Redesigning a Helical Minibinder Against a SpoIIAA-like Protein

The target is a SpoIIAA-like protein from Pontibacter, which may be one domain of a longer chain.

Target sequence: MLLYQNGLIKLDYDPAKDILCVQYPDLHEFLLPEIHHSVGVIIETVRNYDIKSLLLDGRQTIVTTPPEYGREIALKLATGLAHTRLQKLARLESFNPEVEKRAIANEQAVHTTVLPPFELKNFTDEEQARAWLSAEKNLSNVSAPNTSL

The binder is a 76-residue minibinder, and this is the sequence it started from.

Starting binder: SASERRRAIYERYRARMEAAPGLDEGERAFREGKEELQRDMREEGPVDESDEIVLAHVDEAMRLREEHRRRERRAR

Every structure and every verdict on binding below was computed from a modelled interface; nothing was measured. Each design changed the best one so far, called the template.

The first design changed E to S at position 35, in helix 2 of the binder. In the template, E35 made only a slight contact with the target's R85. By the model, the design with S35 was more likely to bind, and it became the new template. The serine had no steady contact with the target, and D51 of the binder no longer packed against the target's P15. The contacts therefore do not explain the gain. If anything, a glutamate near an arginine would be expected to help through opposite charge.

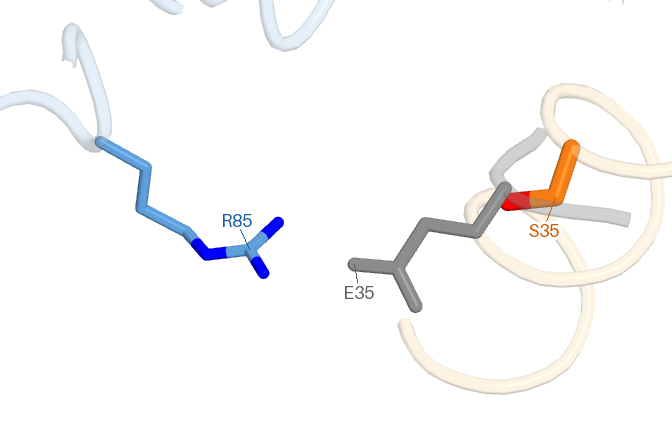
E to S at position 35 of the binder, with the old side chain in gray, the new one in orange and the target's R85 in blue. Here and below, any dashes link polar atoms that lie close in one sampled model; only those that persist from model to model count as bonds in the text.

The next design made a small change, E to D at position 44, near the end of helix 2. E44 had no steady contact with the target, and the substitution kept its negative charge while shortening the side chain. The design was nevertheless predicted to be far less likely to bind, and the template stayed as it was. The model did not settle on a reliable placement against the target, so there are no new contacts to read and the cause remains open.

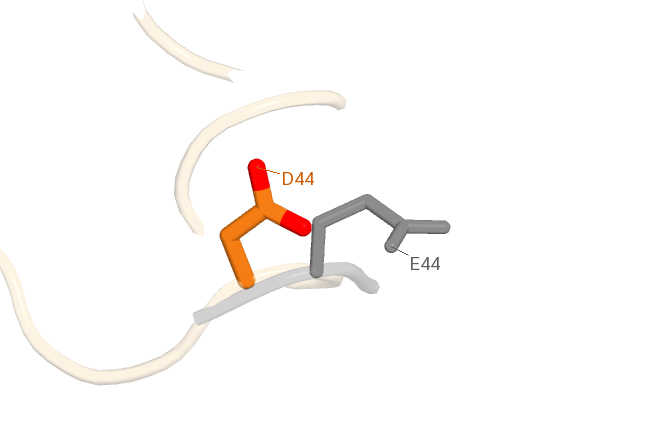
E to D at position 44, laid onto the earlier design's pose, where no target residue is close enough to be drawn.

Another design changed K to R at position 34, in the middle of helix 2. K34 was among the busiest residues in the interface. It formed a salt bridge with the target's D18, its side chain hydrogen-bonded to the backbone of the target's Y49 and D50, and it packed against D50, all despite the like charge of K52 nearby. Arginine keeps the positive charge, but the substitution was expected to reduce affinity greatly, and K34 was retained. No dependable pose came out of the model. Arginine's larger, differently shaped end group probably does not fit where lysine did, so charge alone seems not to be enough here.

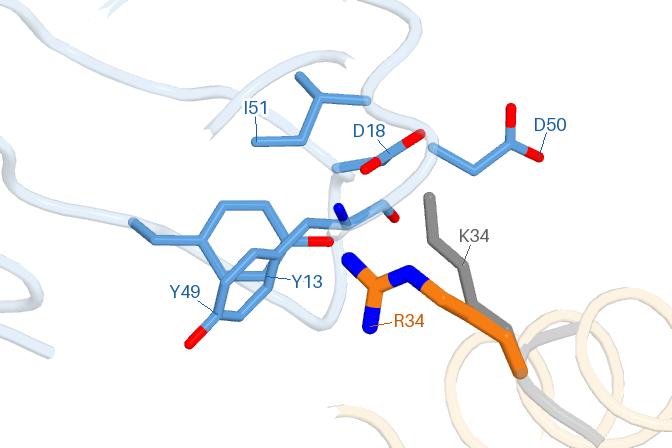
K to R at position 34, laid onto the earlier design's pose, with the target's Y13, D18, Y49, D50 and I51.

The same K to R substitution at position 34 was then combined with E to S at position 25, also in helix 2. E25 had no steady contact with the target, while K34 had the salt bridge and hydrogen bonds just described. The pair was far less likely to bind, by the model, and neither change was carried forward. Again the placement was unreliable. The result matches that of K34R alone, so S25 did not rescue it, but the effect of S25 by itself is unknown.

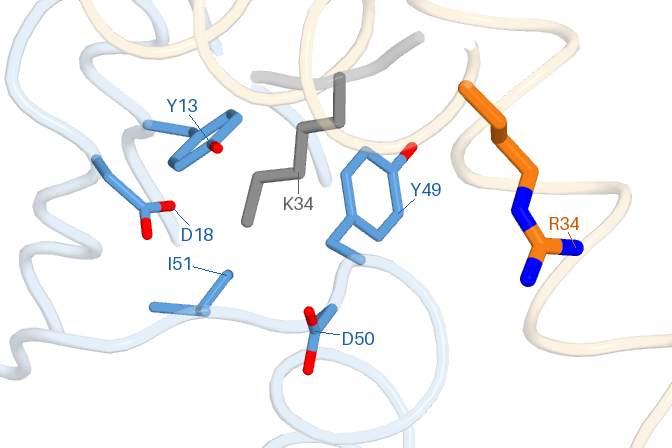
K to R at position 34 in the design that also carried E25S, laid onto the earlier design's pose, with the target's Y13, D18, Y49, D50 and I51.

Attention moved to helix 3, with V to R at position 54. V54 packed against the target's M1 and P15, two nonpolar residues. With arginine there, predicted affinity fell sharply, and the template kept its valine. The model gave no trustworthy pose. A likely reason is that a long, charged side chain is a poor replacement for a small nonpolar one beside a methionine and a proline.

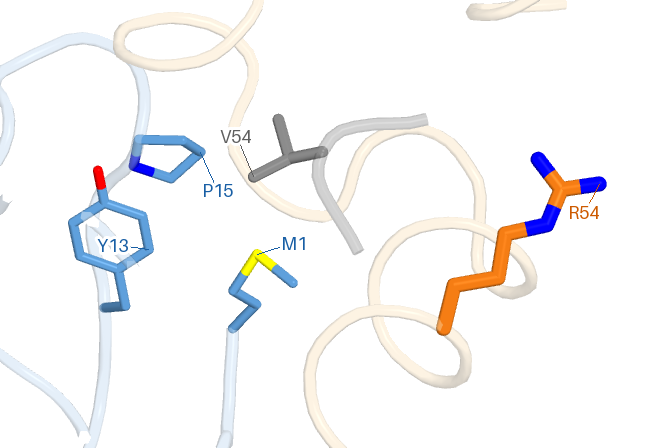
V to R at position 54, laid onto the earlier design's pose, with the target's M1, Y13 and P15.

Two aromatic residues entered helix 2 together in the next design: R to Y at position 31 and Q to F at position 38. R31 packed against the target's D50 and R85, although R85 carries the same charge. Q38 packed against the target's D18. The double substitution was expected to reduce affinity by a wide margin, so both original residues stayed. Its position on the target could not be modelled with confidence. Because the two changes came together, this design cannot say which one did the harm.

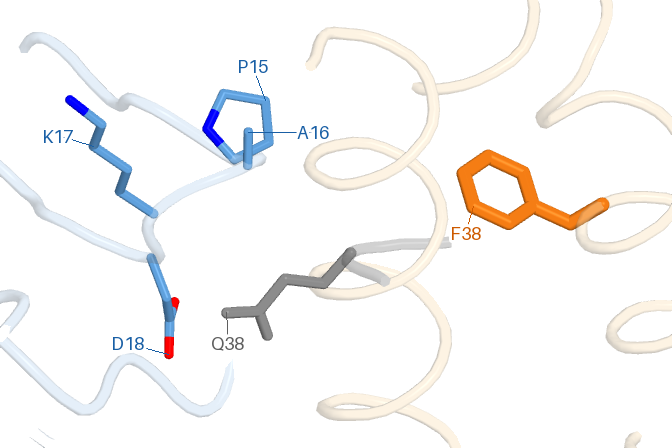
Q to F at position 38 in the design that also carried R31Y, laid onto the earlier design's pose, with the target's P15, A16, K17 and D18.

In helix 3, L was changed to Q at position 55. L55 packed against the target's M1 and Y49, so the substitution exchanged a purely nonpolar side chain for a polar one of similar size. This design was more likely to bind, by the model, and Q55 was carried forward. The glutamine still packed against Y49 and also hydrogen-bonded to it, while the packing on M1 was gone. The likely benefit is that a polar side chain can both touch the tyrosine and bond with it, which leucine cannot do.

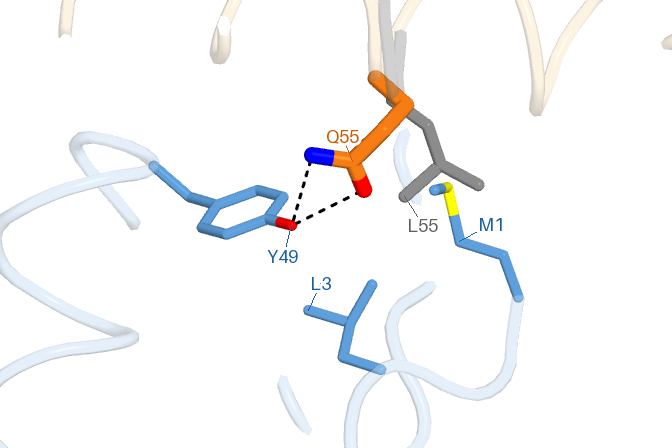
L to Q at position 55, with the target's M1, L3 and Y49.

The new glutamine was tested at once, with Q to A at position 55 and R to Y at position 65, further along helix 3. Q55 had its hydrogen bond and packing with the target's Y49, and the side chain of R65 hydrogen-bonded to the backbone of the target's N48. Predicted binding became far less likely, and the template was left unchanged. No firm pose was found. Alanine cannot form a side-chain hydrogen bond, which may have contributed, but the two substitutions cannot be separated here.

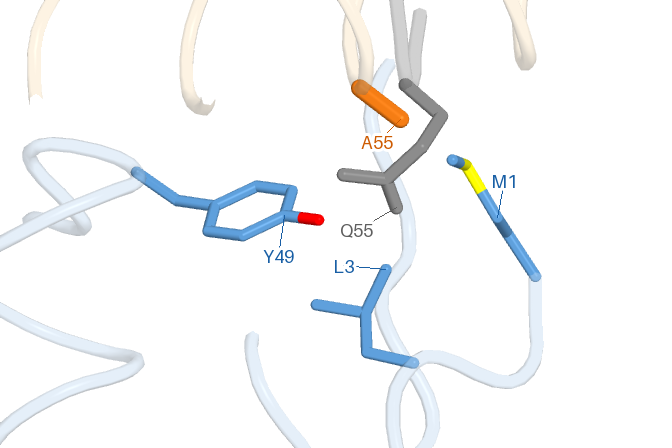
Q to A at position 55 in the design that also carried R65Y, with the target's M1, L3 and Y49.

V to I at position 47 was a change in the loop between helices 2 and 3. V47 had no steady contact with the target. The substitution was expected to leave affinity about the same, and valine was kept. Isoleucine did not reach the target either, which fits a slightly larger nonpolar side chain placed away from the interface.

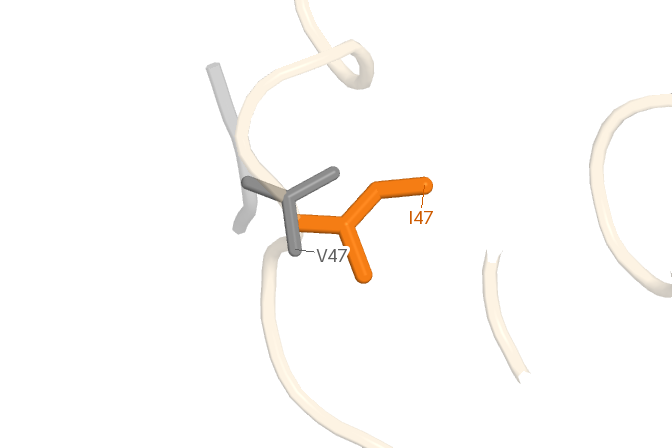
V to I at position 47, where no target residue is close enough to be drawn.

Next, Q was returned to L at position 55, together with R to M at position 28 in helix 2. R28 had no steady contact with the target, and Q55 had its bond and packing with Y49. By the model, the pair was much less likely to bind, and Q55 stayed in the template. The leucine packed against the target's M1, Y13 and Y49, more residues than the glutamine had touched, but its hydrogen bond was lost. Nearby, Q38 moved its contacts from the target's A16 to P15 and D18, and M41 lost its packing on P15. This agrees with the earlier gain from L to Q, though M28 may have added to the loss.

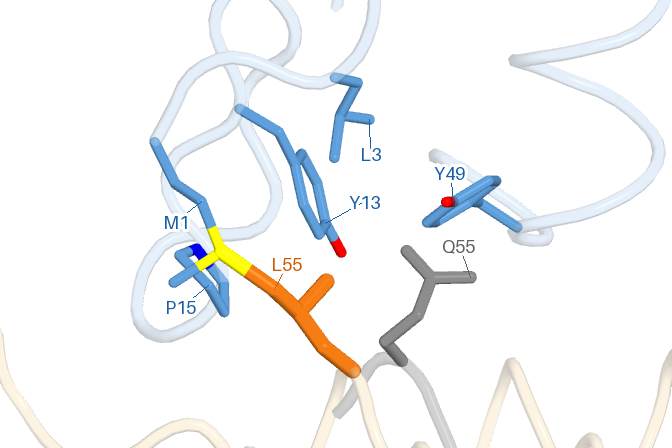
Q to L at position 55 in the design that also carried R28M, with the target's M1, L3, Y13, P15 and Y49.

Tyrosine was then placed at two positions, K to Y at 34 and D to Y at 51. K34 still held its salt bridge to D18 and its hydrogen bonds to the backbone of Y49 and D50, and D51, in helix 3, packed against the target's M1. A large drop in affinity was predicted, and neither tyrosine was kept. The model offered no reliable placement. Tyrosine has no positive charge to pair with D18, a plausible part of the trouble, but the share due to position 51 is unknown.

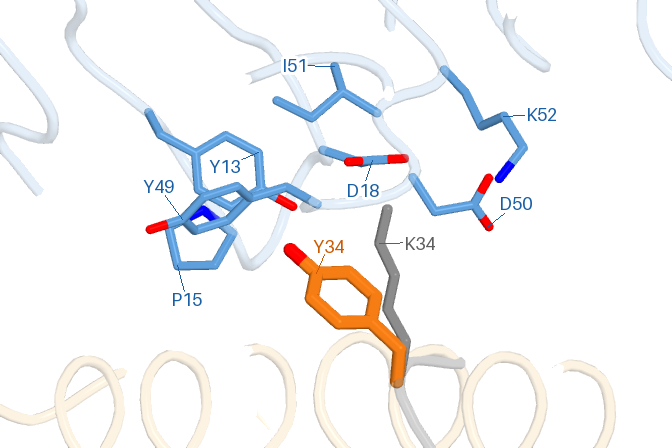
K to Y at position 34 in the design that also carried D51Y, laid onto the earlier design's pose, with the target's Y13, P15, D18, Y49, D50, I51 and K52.

V to F at position 58 enlarged a side chain in helix 3 that packed against the target's Y49. The design was less likely to bind, by the model, and the valine remained. The phenylalanine reached both Y13 and Y49 of the target, yet Q55 lost its bond and packing with Y49, and F30 of the binder lost its packing on the target's D50. The larger ring may have gained its own contacts at its neighbors' expense.

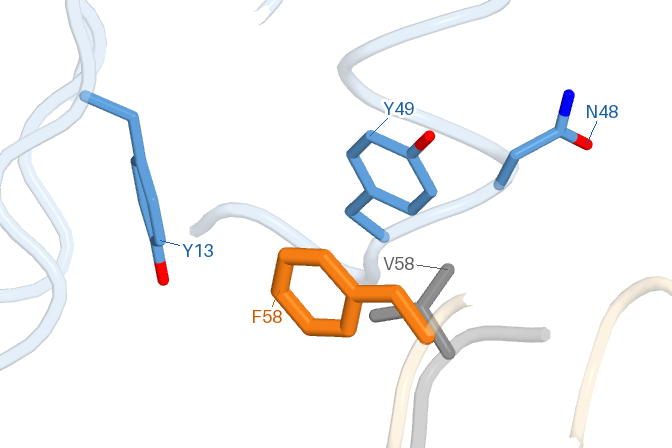
V to F at position 58, with the target's Y13, N48 and Y49.

E to D at position 44 returned, now paired with S to D at position 50, near the start of helix 3. Neither E44 nor S50 had a steady contact with the target. The pair was expected to enhance affinity, and both aspartates entered the template. Neither touched the target afterward, so the contacts do not account for the gain. E44D had done badly alone in an earlier template that still had L55, so its effect seems to depend on its surroundings. S50D was not tested by itself.

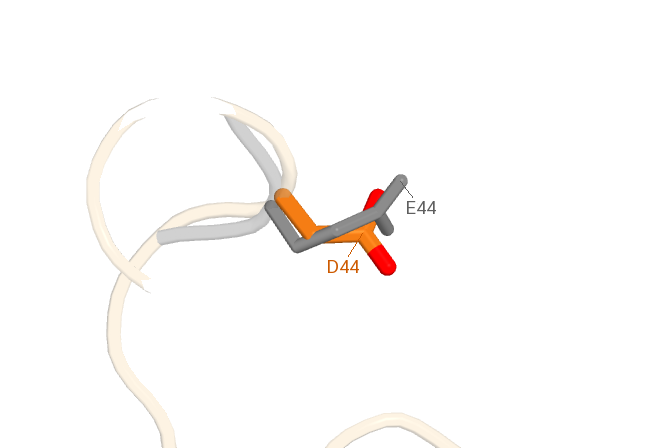
E to D at position 44 in the design that also carried S50D, where no target residue is close enough to be drawn.

Position 38 was examined alone with Q to Y. In this template, Q38 had only light contact with the target's P15, A16 and D18. The tyrosine was predicted to make binding far less likely, and glutamine was kept. Y38 packed against the target's Y13 and P15, but the binder's K34 lost its packing on D50. A bulky aromatic ring probably disturbs the neighboring lysine more than its own contacts repay.

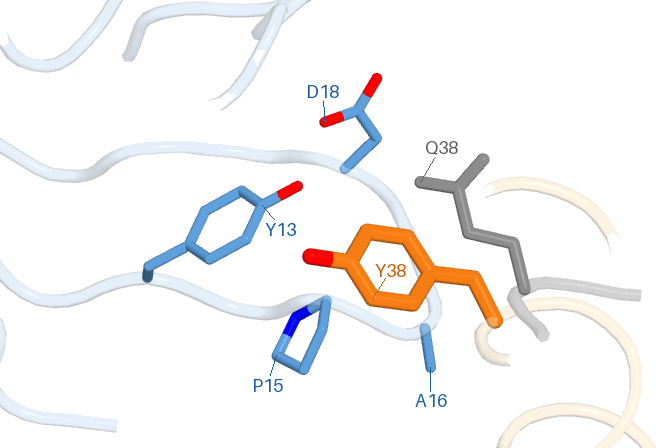
Q to Y at position 38, with the target's Y13, P15, A16 and D18.

The same Q to Y substitution at position 38 was joined by K to R at position 34. Q38 had its light contacts, and K34 its salt bridge and backbone hydrogen bonds. Together they were expected to reduce affinity severely, and the template did not change. The binder was modelled in a different place on the target. There, R34 formed a salt bridge with the target's E34, packed on P33 and E34, and hydrogen-bonded to the backbone of the target's F30, while Y38 packed against P33, E34 and H37. New contacts, even a salt bridge, did not make up for leaving the original site.

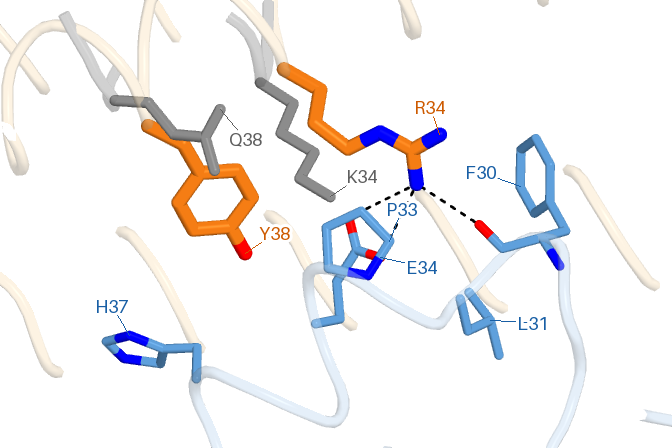
K to R at position 34 and Q to Y at position 38, with the old binder laid onto the new pose and the target's F30, L31, P33, E34 and H37.

R to L at position 65 removed a charged side chain from helix 3. R65 hydrogen-bonded through its side chain to the backbone of the target's N48. Without it, the design was less likely to bind, by the model, and arginine was retained. L65 had no steady contact with the target, and the binder's F30 lost its packing on Y49. Leucine cannot replace the lost hydrogen bond, which is the simplest explanation.

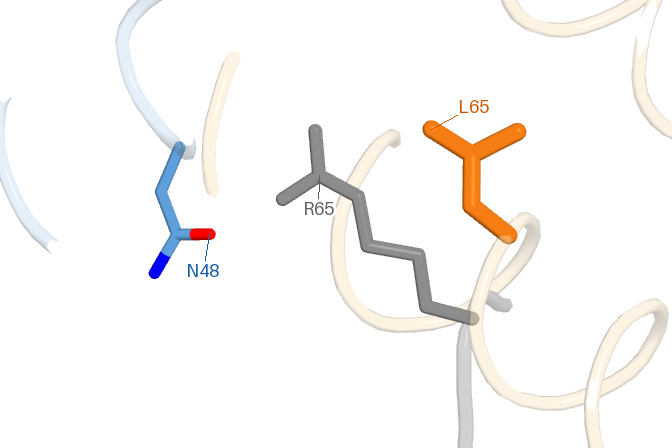
R to L at position 65, with the target's N48.

The best design overall was the one with E35S, L55Q, E44D and S50D, and it was predicted to be far more likely to bind than the starting binder.

Final binder: SASERRRAIYERYRARMEAAPGLDEGERAFREGKSELQRDMREDGPVDEDDEIVQAHVDEAMRLREEHRRRERRAR

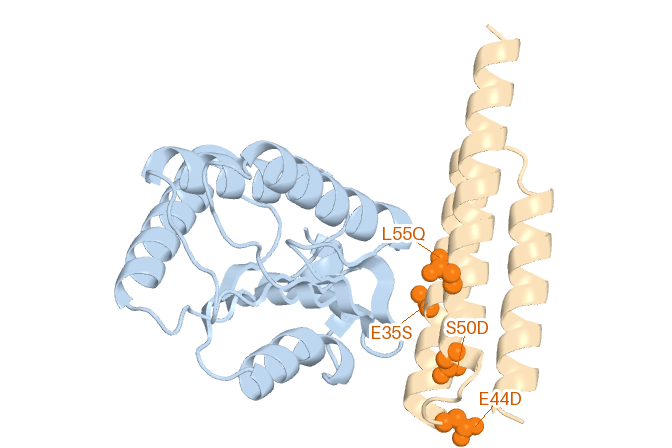
The whole final complex, with the target in pale blue, the binder in pale orange and the side chains that differ from the start as orange spheres.

For this target, the predictions favor a binder that keeps two helices against a mixed polar and nonpolar surface. In helix 2, position 34 wants lysine, which pairs with the target's D18 and bonds to the backbone of Y49 and D50. Arginine failed there alone and in both combinations, and tyrosine failed alongside D51Y. Position 38 favors glutamine over an aromatic residue: tyrosine did badly alone, and the designs pairing Y38 or F38 with another change agree.

In helix 3, position 54 suits a small nonpolar side chain against M1 and P15, not arginine. Position 55 favors glutamine, which packs on Y49 and bonds to it; leucine was worse in the direct comparison, while alanine was tried only beside R65Y. Position 58 favors valine over the larger phenylalanine. Position 65 favors arginine, which bonds to the backbone of N48; leucine lost that bond, and tyrosine was tried only beside Q55A. F30, M41 and M62 also touch the target in the final model, but they were never varied, so their importance is inferred from contact alone.

Away from the main contacts, serine at 35 and the pair of aspartates at 44 and 50 were favored for reasons the contacts do not show, and position 47 accepted isoleucine without much effect. The predictions advise against adding bulk or aromatic rings merely to touch more of the target, since several such designs gained contacts and still fared worse. They favor protecting the lysine, glutamine and arginine bonds first, and testing paired changes separately before crediting either one.